# Mutating a nanobody against a Paenibacillus glycoside hydrolase-like protein

The target was an Rv2525c-like glycoside hydrolase-like domain-containing protein from Paenibacillus, possibly a single domain of it.

Target sequence: MAAGVSTGIRVNTTTKASCMVSSGLTFVGRYYKPSVAGSYEDRLQKPEAQTISNAGMSIFSIYQYDARSTASFTSAQAHTDGATAVNQAVAAGQPTGTAIYFAVDYDATASDLSNIIVPYFKIVKTYLDSYGYQLGVYGGYRTTITVGAAIPSIYRFQTDSWSNGQADPSRRLYQYTHNTAICSSTMDKVESIGSFGGWKL

Starting nanobody: EVQLVESGGGLVQPGRSLTLSCAASGFTYSIFYAGWYRQAPGKQRELVAAIIGTITIFADSVKGRFTISRDNAKNSIYLQMNSLRPEDTALYYCAALLDGDTYHYWGQGTQVTVSS

The two are predicted to dock like this:
Amino acid sequence: MAAGVSTGIRVNTTTKASCMVSSGLTFVGRYYKPSVAGSYEDRLQKPEAQTISNAGMSIFSIYQYDARSTASFTSAQAHTDGATAVNQAVAAGQPTGTAIYFAVDYDATASDLSNIIVPYFKIVKTYLDSYGYQLGVYGGYRTTITVGAAIPSIYRFQTDSWSNGQADPSRRLYQYTHNTAICSSTMDKVESIGSFGGWKL
Amino acid sequence: EVQLVESGGGLVQPGRSLTLSCAASGFTYSIFYAGWYRQAPGKQRELVAAIIGTITIFADSVKGRFTISRDNAKNSIYLQMNSLRPEDTALYYCAALLDGDTYHYWGQGTQVTVSS
Repeated sequence: MAAGVSTGIRVNTTTKASCMVSSGLTFVGRYYKPSVAGSYEDRLQKPEAQTISNAGMSIFSIYQYDARSTASFTSAQAHTDGATAVNQAVAAGQPTGTAIYFAVDYDATASDLSNIIVPYFKIVKTYLDSYGYQLGVYGGYRTTITVGAAIPSIYRFQTDSWSNGQADPSRRLYQYTHNTAICSSTMDKVESIGSFGGWKL
Repeated sequence: EVQLVESGGGLVQPGRSLTLSCAASGFTYSIFYAGWYRQAPGKQRELVAAIIGTITIFADSVKGRFTISRDNAKNSIYLQMNSLRPEDTALYYCAALLDGDTYHYWGQGTQVTVSS
């Protein structure tokens, strides 16, 4: 198991990246996002990816628009999100064969997962496959189990939120301790279990 | 200013064909993704067909009847619609995503009505 974080805040200085490495972090989750997102300018771009990589950390990529209700998981939105995520991954220099995670940022019901969210992920997978990227899912226990059953190849990034103490045995990333100040930035702590589709420049 | 302008819609009988065109202007050679969407009254917008890289994507309801193509020299995206059915009746929109940008541009739409 290795220690890392996820954060919406850029790691775009050598001072911050070095602080994170000195704190024992070996990887960082960073976001792709659509232009309508309120923090769009903080999305992962190639100069930041280079700064993180030069410090010796790996990156895992997360796409998130809103992802807090079923309205975020329509079939039309899946096509938009898939295309946007791939476009930003190419621009950031993300290598093929590595993962892009898509967030389910709420306590989705079994019905929402089966009828709406799994179909969304299947569409997004088509876009990632076209550019050689692997697909991941972020969510609570029920989400990673349900989406993982439907798409067995998917990387699973489980949060302790909404999980009621349960852990997906196939998880590759596990988010715990939320909103912690690390190196003067708010971050969520993440641990890895085996390969998680991370990358470097 | 980026603009997408659809044309080629109209009223047609079932079983007939239409070609929709989407003329893109305000840029050249920067389209990463292009697609056709449709929306019938009271329904959610749905994908009809898209091109990303070398891959084409189709809604199940149009597979085998519709084709999509792109002419980079003319900055145009075409939807060939064959064997049209009444359920294909909708406002058809062109969409495009530029290289390195997350913003999707949309046209104003062209109406396709299939009825006898």

The site was mostly helical. The nanobody's CDR1 and CDR2 met target residues around A83, Y127 and Y131, its framework lay against A76 and H79, and its CDR3 reached from T80 and N87 to a target loop bearing S35 and Y40. Residues are numbered sequentially along each chain, not by an antibody scheme.

All structures and binding effects here were computed and would need experiments to confirm them. Each variant was made from the best design so far, the incumbent, and compared with it.

## F32I

F32I in CDR1 was predicted to be very harmful. The phenylalanine had rested against target V86, N87 and Y131, whereas the variant could not be placed reliably on the target. Isoleucine is also hydrophobic, so the ring's shape probably mattered. The starting design remained the incumbent.

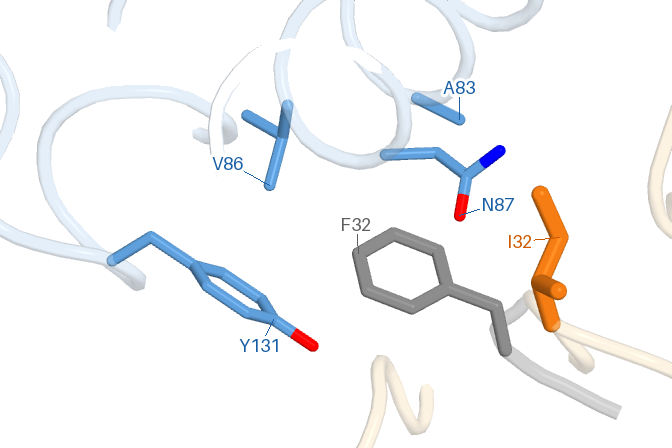
F32I is shown near target A83, V86, N87 and Y131, with the old side chain gray, the new one orange and target residues blue. Here and below, any dashes link polar atoms that lie close in one sampled model; the text counts only contacts that most of the models share.

## I52L

In CDR2, I52L was predicted to be harmless but no improvement. Leucine kept isoleucine's contacts with target Y127 and Y131 and lost the one with A83. Packing against the tyrosines apparently sufficed here, but the mutation was not adopted.

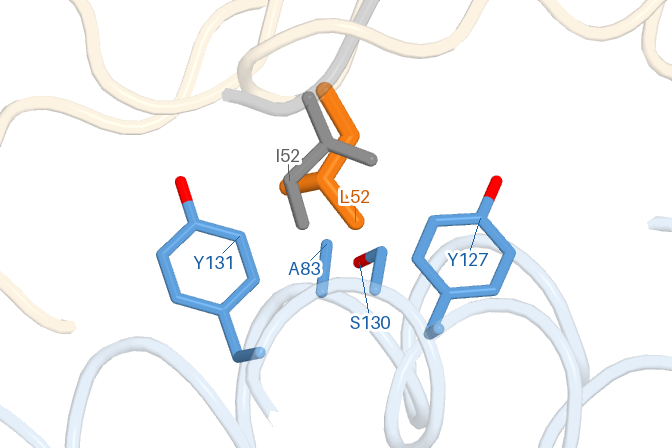
I52L is shown with target A83, Y127, S130 and Y131.

## F32E

The prediction for F32E was severe harm, and it was discarded. No dependable binding arrangement emerged. Glutamate would bring a charge where the ring had met target V86, N87 and Y131, and burying it there would probably be costly.

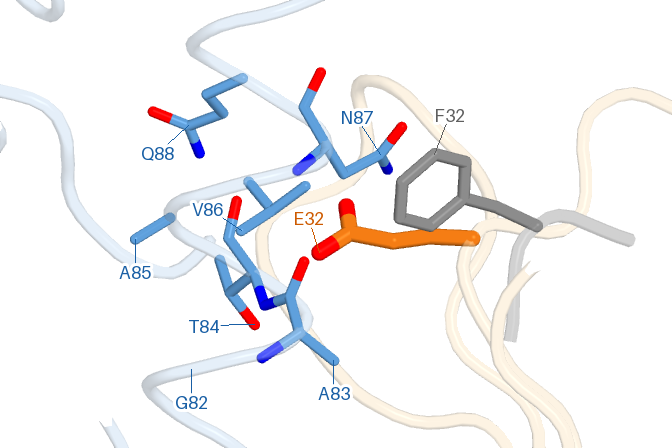
F32E is laid onto the earlier design's pose, beside target residues G82 to Q88.

## F32W and G100S

Together, F32W and G100S were predicted to be very harmful and were dropped. The model of the complex became unreliable. Tryptophan may have been too large for the space by target V86 and Y131, although the change at CDR3's G100, which had only grazed target N87, could also have contributed.

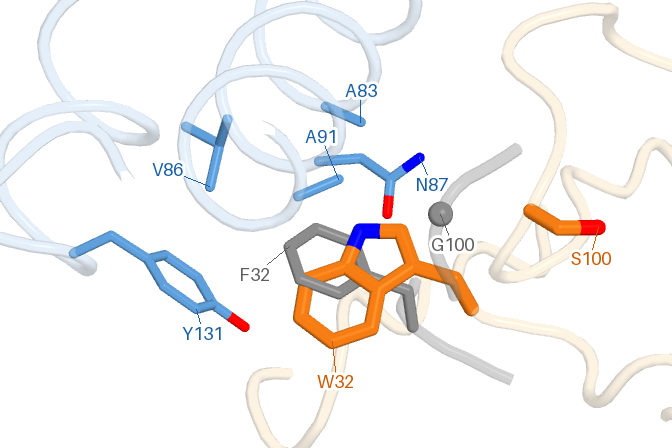
F32W and G100S are shown with target V86, N87, A91 and Y131.

## H104K

H104K in CDR3 was predicted to be strongly harmful, so histidine stayed. Its ring had lain against target T80, while the lysine variant found no convincing placement. A flexible, charged chain may be a poor substitute for a flat ring on this helix.

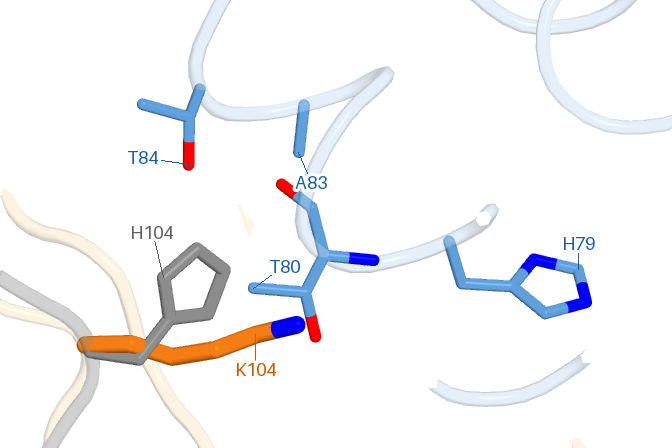
H104K is laid onto the earlier design's pose, near target H79, T80, A83 and T84.

## L98I and T102A

The CDR3 pair L98I and T102A was predicted to be helpful and gave a new incumbent. T102 had hydrogen-bonded to target Y40 and touched both Y40 and Q88. Alanine still leaned on Y40 and made a backbone hydrogen bond with it, but left Q88. I98 had no stable target contact, and the backbone hydrogen bonds from binder positions 98 and 101 to target N87 disappeared. These losses do not explain the gain, and neither mutation can be credited alone.

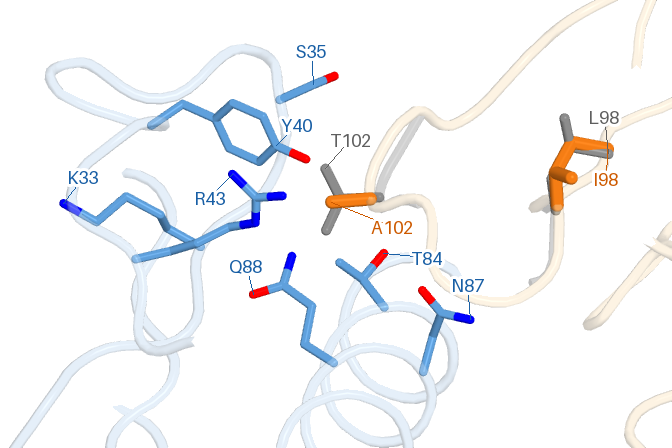
L98I and T102A are shown with target Y40, R43, N87 and Q88.

## G100Y

G100Y was predicted to be harmful and was not kept. The glycine had made no lasting contact, and tyrosine only brushed target N87. The ring added little packing and may have cost CDR3 a backbone shape that glycine allows.

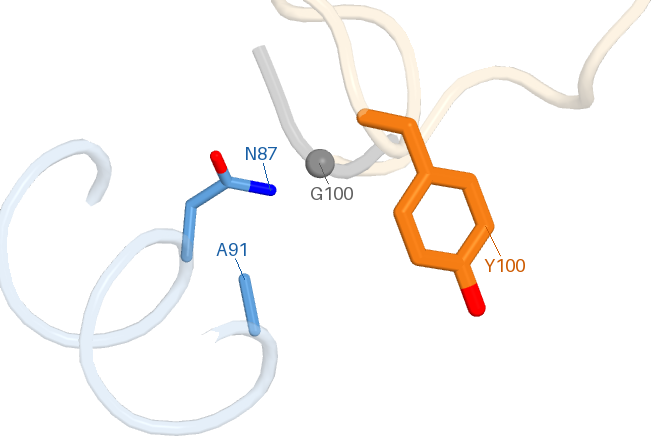
G100Y is shown with target N87 and A91.

## I57L

The CDR2 mutation I57L was predicted to be harmful, leaving the incumbent in place. Isoleucine had touched target T126 and Y127, but leucine reached only Y127. Moving the side chain's branch point probably loosened the fit along this helix.

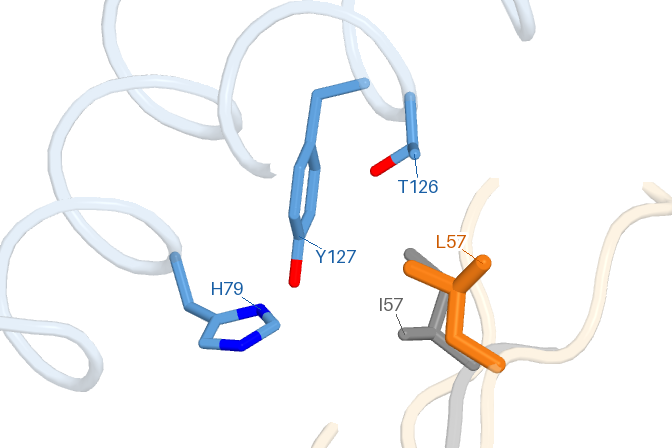
I57L is shown with target H79, T126 and Y127.

## I52L again

Made on the incumbent carrying I98 and A102, I52L was predicted to be very harmful and was rejected. Isoleucine had still contacted target A83, Y127 and Y131, but this time the leucine variant could not be positioned with confidence. The contacts do not explain the contrast with the earlier neutral result. Tolerance at this position may depend on CDR3.

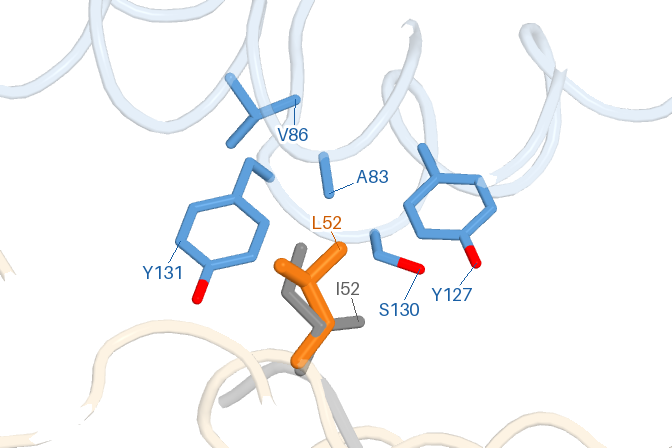
I52L is shown with target A83, V86, Y127, S130 and Y131.

## I55V and D99I

Combining I55V in CDR2 with D99I in CDR3 was predicted to be harmful, and neither was retained. Valine kept the contact with target S130, and position 99 skimmed target N87 both before and after. Elsewhere, binder I52 lost target A83. That suggests a shift in how CDR2 sat, which either mutation might have caused.

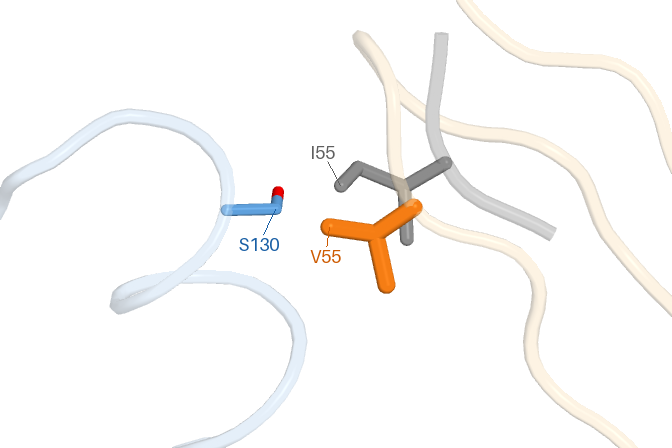
I55V is shown with target S130.

## L97Y and D101Y

L97Y with D101Y, both in CDR3, was predicted to be highly harmful and was set aside. L97 had nestled against target A83 and N87, while D101 had only just reached N87. The variant gave no trustworthy complex. Crowding by a larger ring at 97 is plausible, but its effect was not separated from that of D101Y.

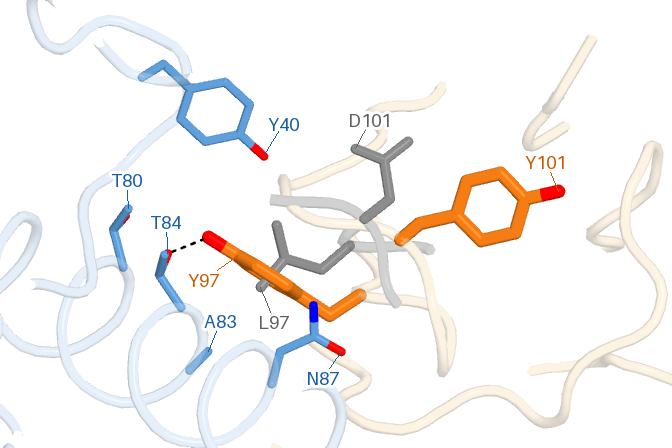
L97Y and D101Y are shown with target Y40, T80, A83, T84 and N87.

## H104F

H104F was predicted to be very helpful, and this variant became the incumbent. Phenylalanine kept histidine's contact with target T80 and extended to A83, while the binder's framework W106 also settled against T80. Taken with the lysine result, this suggests that the patch suits a flat ring, especially a nonpolar one that can cover the methyl groups of threonine and alanine.

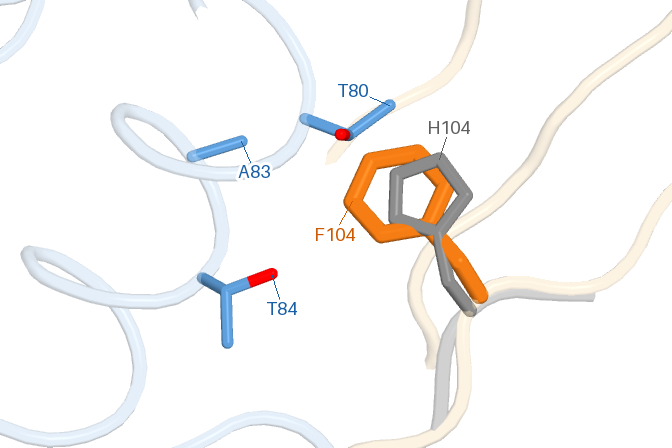
H104F is shown with target T80, A83 and T84.

## A50W

In CDR2, A50W was predicted to be very harmful, so alanine stayed. It had lightly touched target Y127, and with tryptophan the binding geometry became uncertain. There was probably too little room for so large a ring, since a faint contact need not mean an empty pocket.

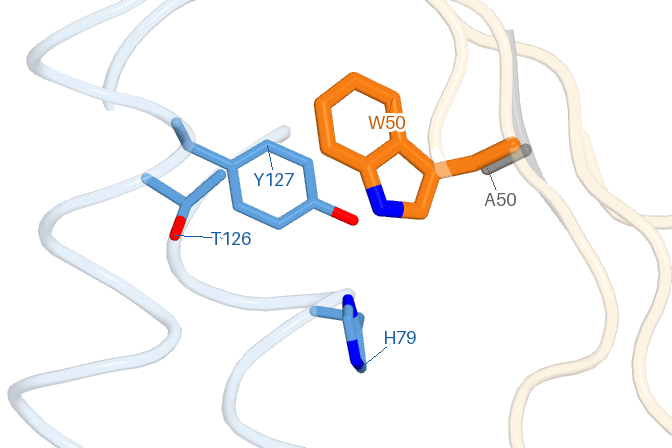
A50W is shown with target H79, T126 and Y127.

## I55L and D99T

Pairing I55L with D99T was predicted to be helpful, and both were carried forward. Leucine maintained the contact with target S130. D99 had hydrogen-bonded to target N87 in the incumbent, whereas threonine merely grazed it. However, binder I98 and D101 gained backbone hydrogen bonds to N87, and binder A102 reached target R43, although binder F104 lost target A83. A better-seated CDR3 may explain the gain, but the mutations were not tested separately.

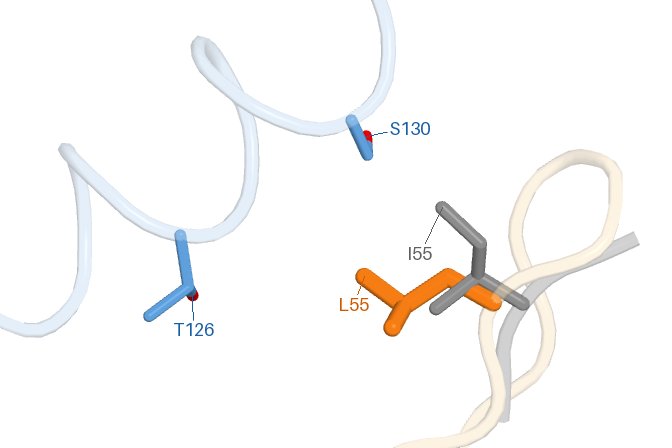
I55L is shown with target T126 and S130.

## Y33A and T54R

Y33A in CDR1 with T54R in CDR2 was predicted to be severely harmful, and the incumbent stood. Y33 had pressed against target A83 and Y127 and hydrogen-bonded to Y127. Alanine kept only a faint touch on A83, and binder Y37 lost target H79. Position 54 had no persistent contact in either form, so removing the tyrosine is the likelier cause, though arginine cannot be excluded.

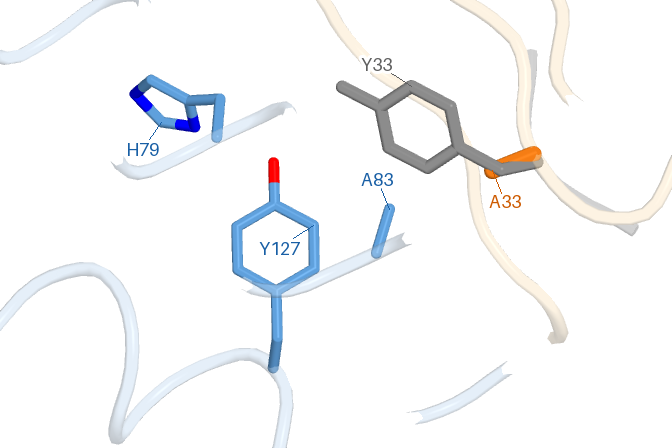
Y33A is shown with target H79, A83 and Y127.

## The final design

The best design carried I55L, L98I, D99T, T102A and H104F. It was predicted to be far better than the start, with a confidently modelled interface.

Final sequence: EVQLVESGGGLVQPGRSLTLSCAASGFTYSIFYAGWYRQAPGKQRELVAAIIGTLTIFADSVKGRFTISRDNAKNSIYLQMNSLRPEDTALYYCAALITGDAYFYWGQGTQVTVSS

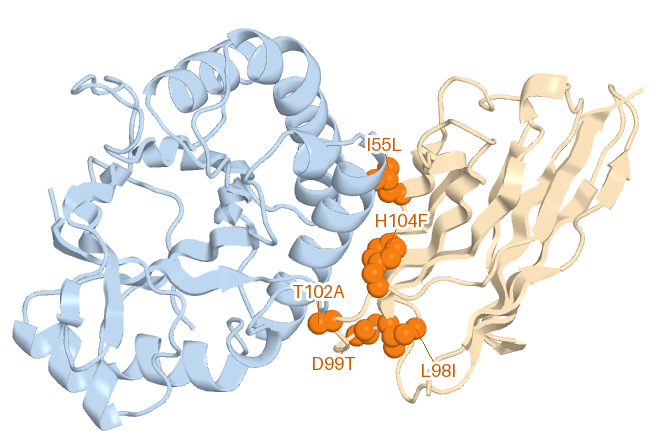
The final complex is shown with the target pale blue, the binder pale orange and side chains that differ from the start as orange spheres.

## What this target wants from a binder

The predictions favored aromatic side chains on the target's helices: binder F32 against V86, N87 and Y131, binder Y33 against A83 and hydrogen-bonded to Y127, and binder F104 with W106 over T80. Aliphatic residues surrounded these rings, with I52 and I57 on target Y127, L55 on target S130 and L97 on target A83 and T84. Framework Y37 and L47 covered target H79.

In CDR3, the favored design held target N87 through backbone hydrogen bonds from I98 and D101. Its small A102 lay against target Y40 and R43, and its Y103 against target S35.

The predictions argued against charge at binder positions 32 and 104, and against losing the ring at 32 or, probably, 33. They also disfavored bulky rings at 50 and 100, and tyrosines at 97 and 101 together. Even leucine for isoleucine called for care, being predicted harmful at 57 and anywhere from harmless to very harmful at 52, depending on the background.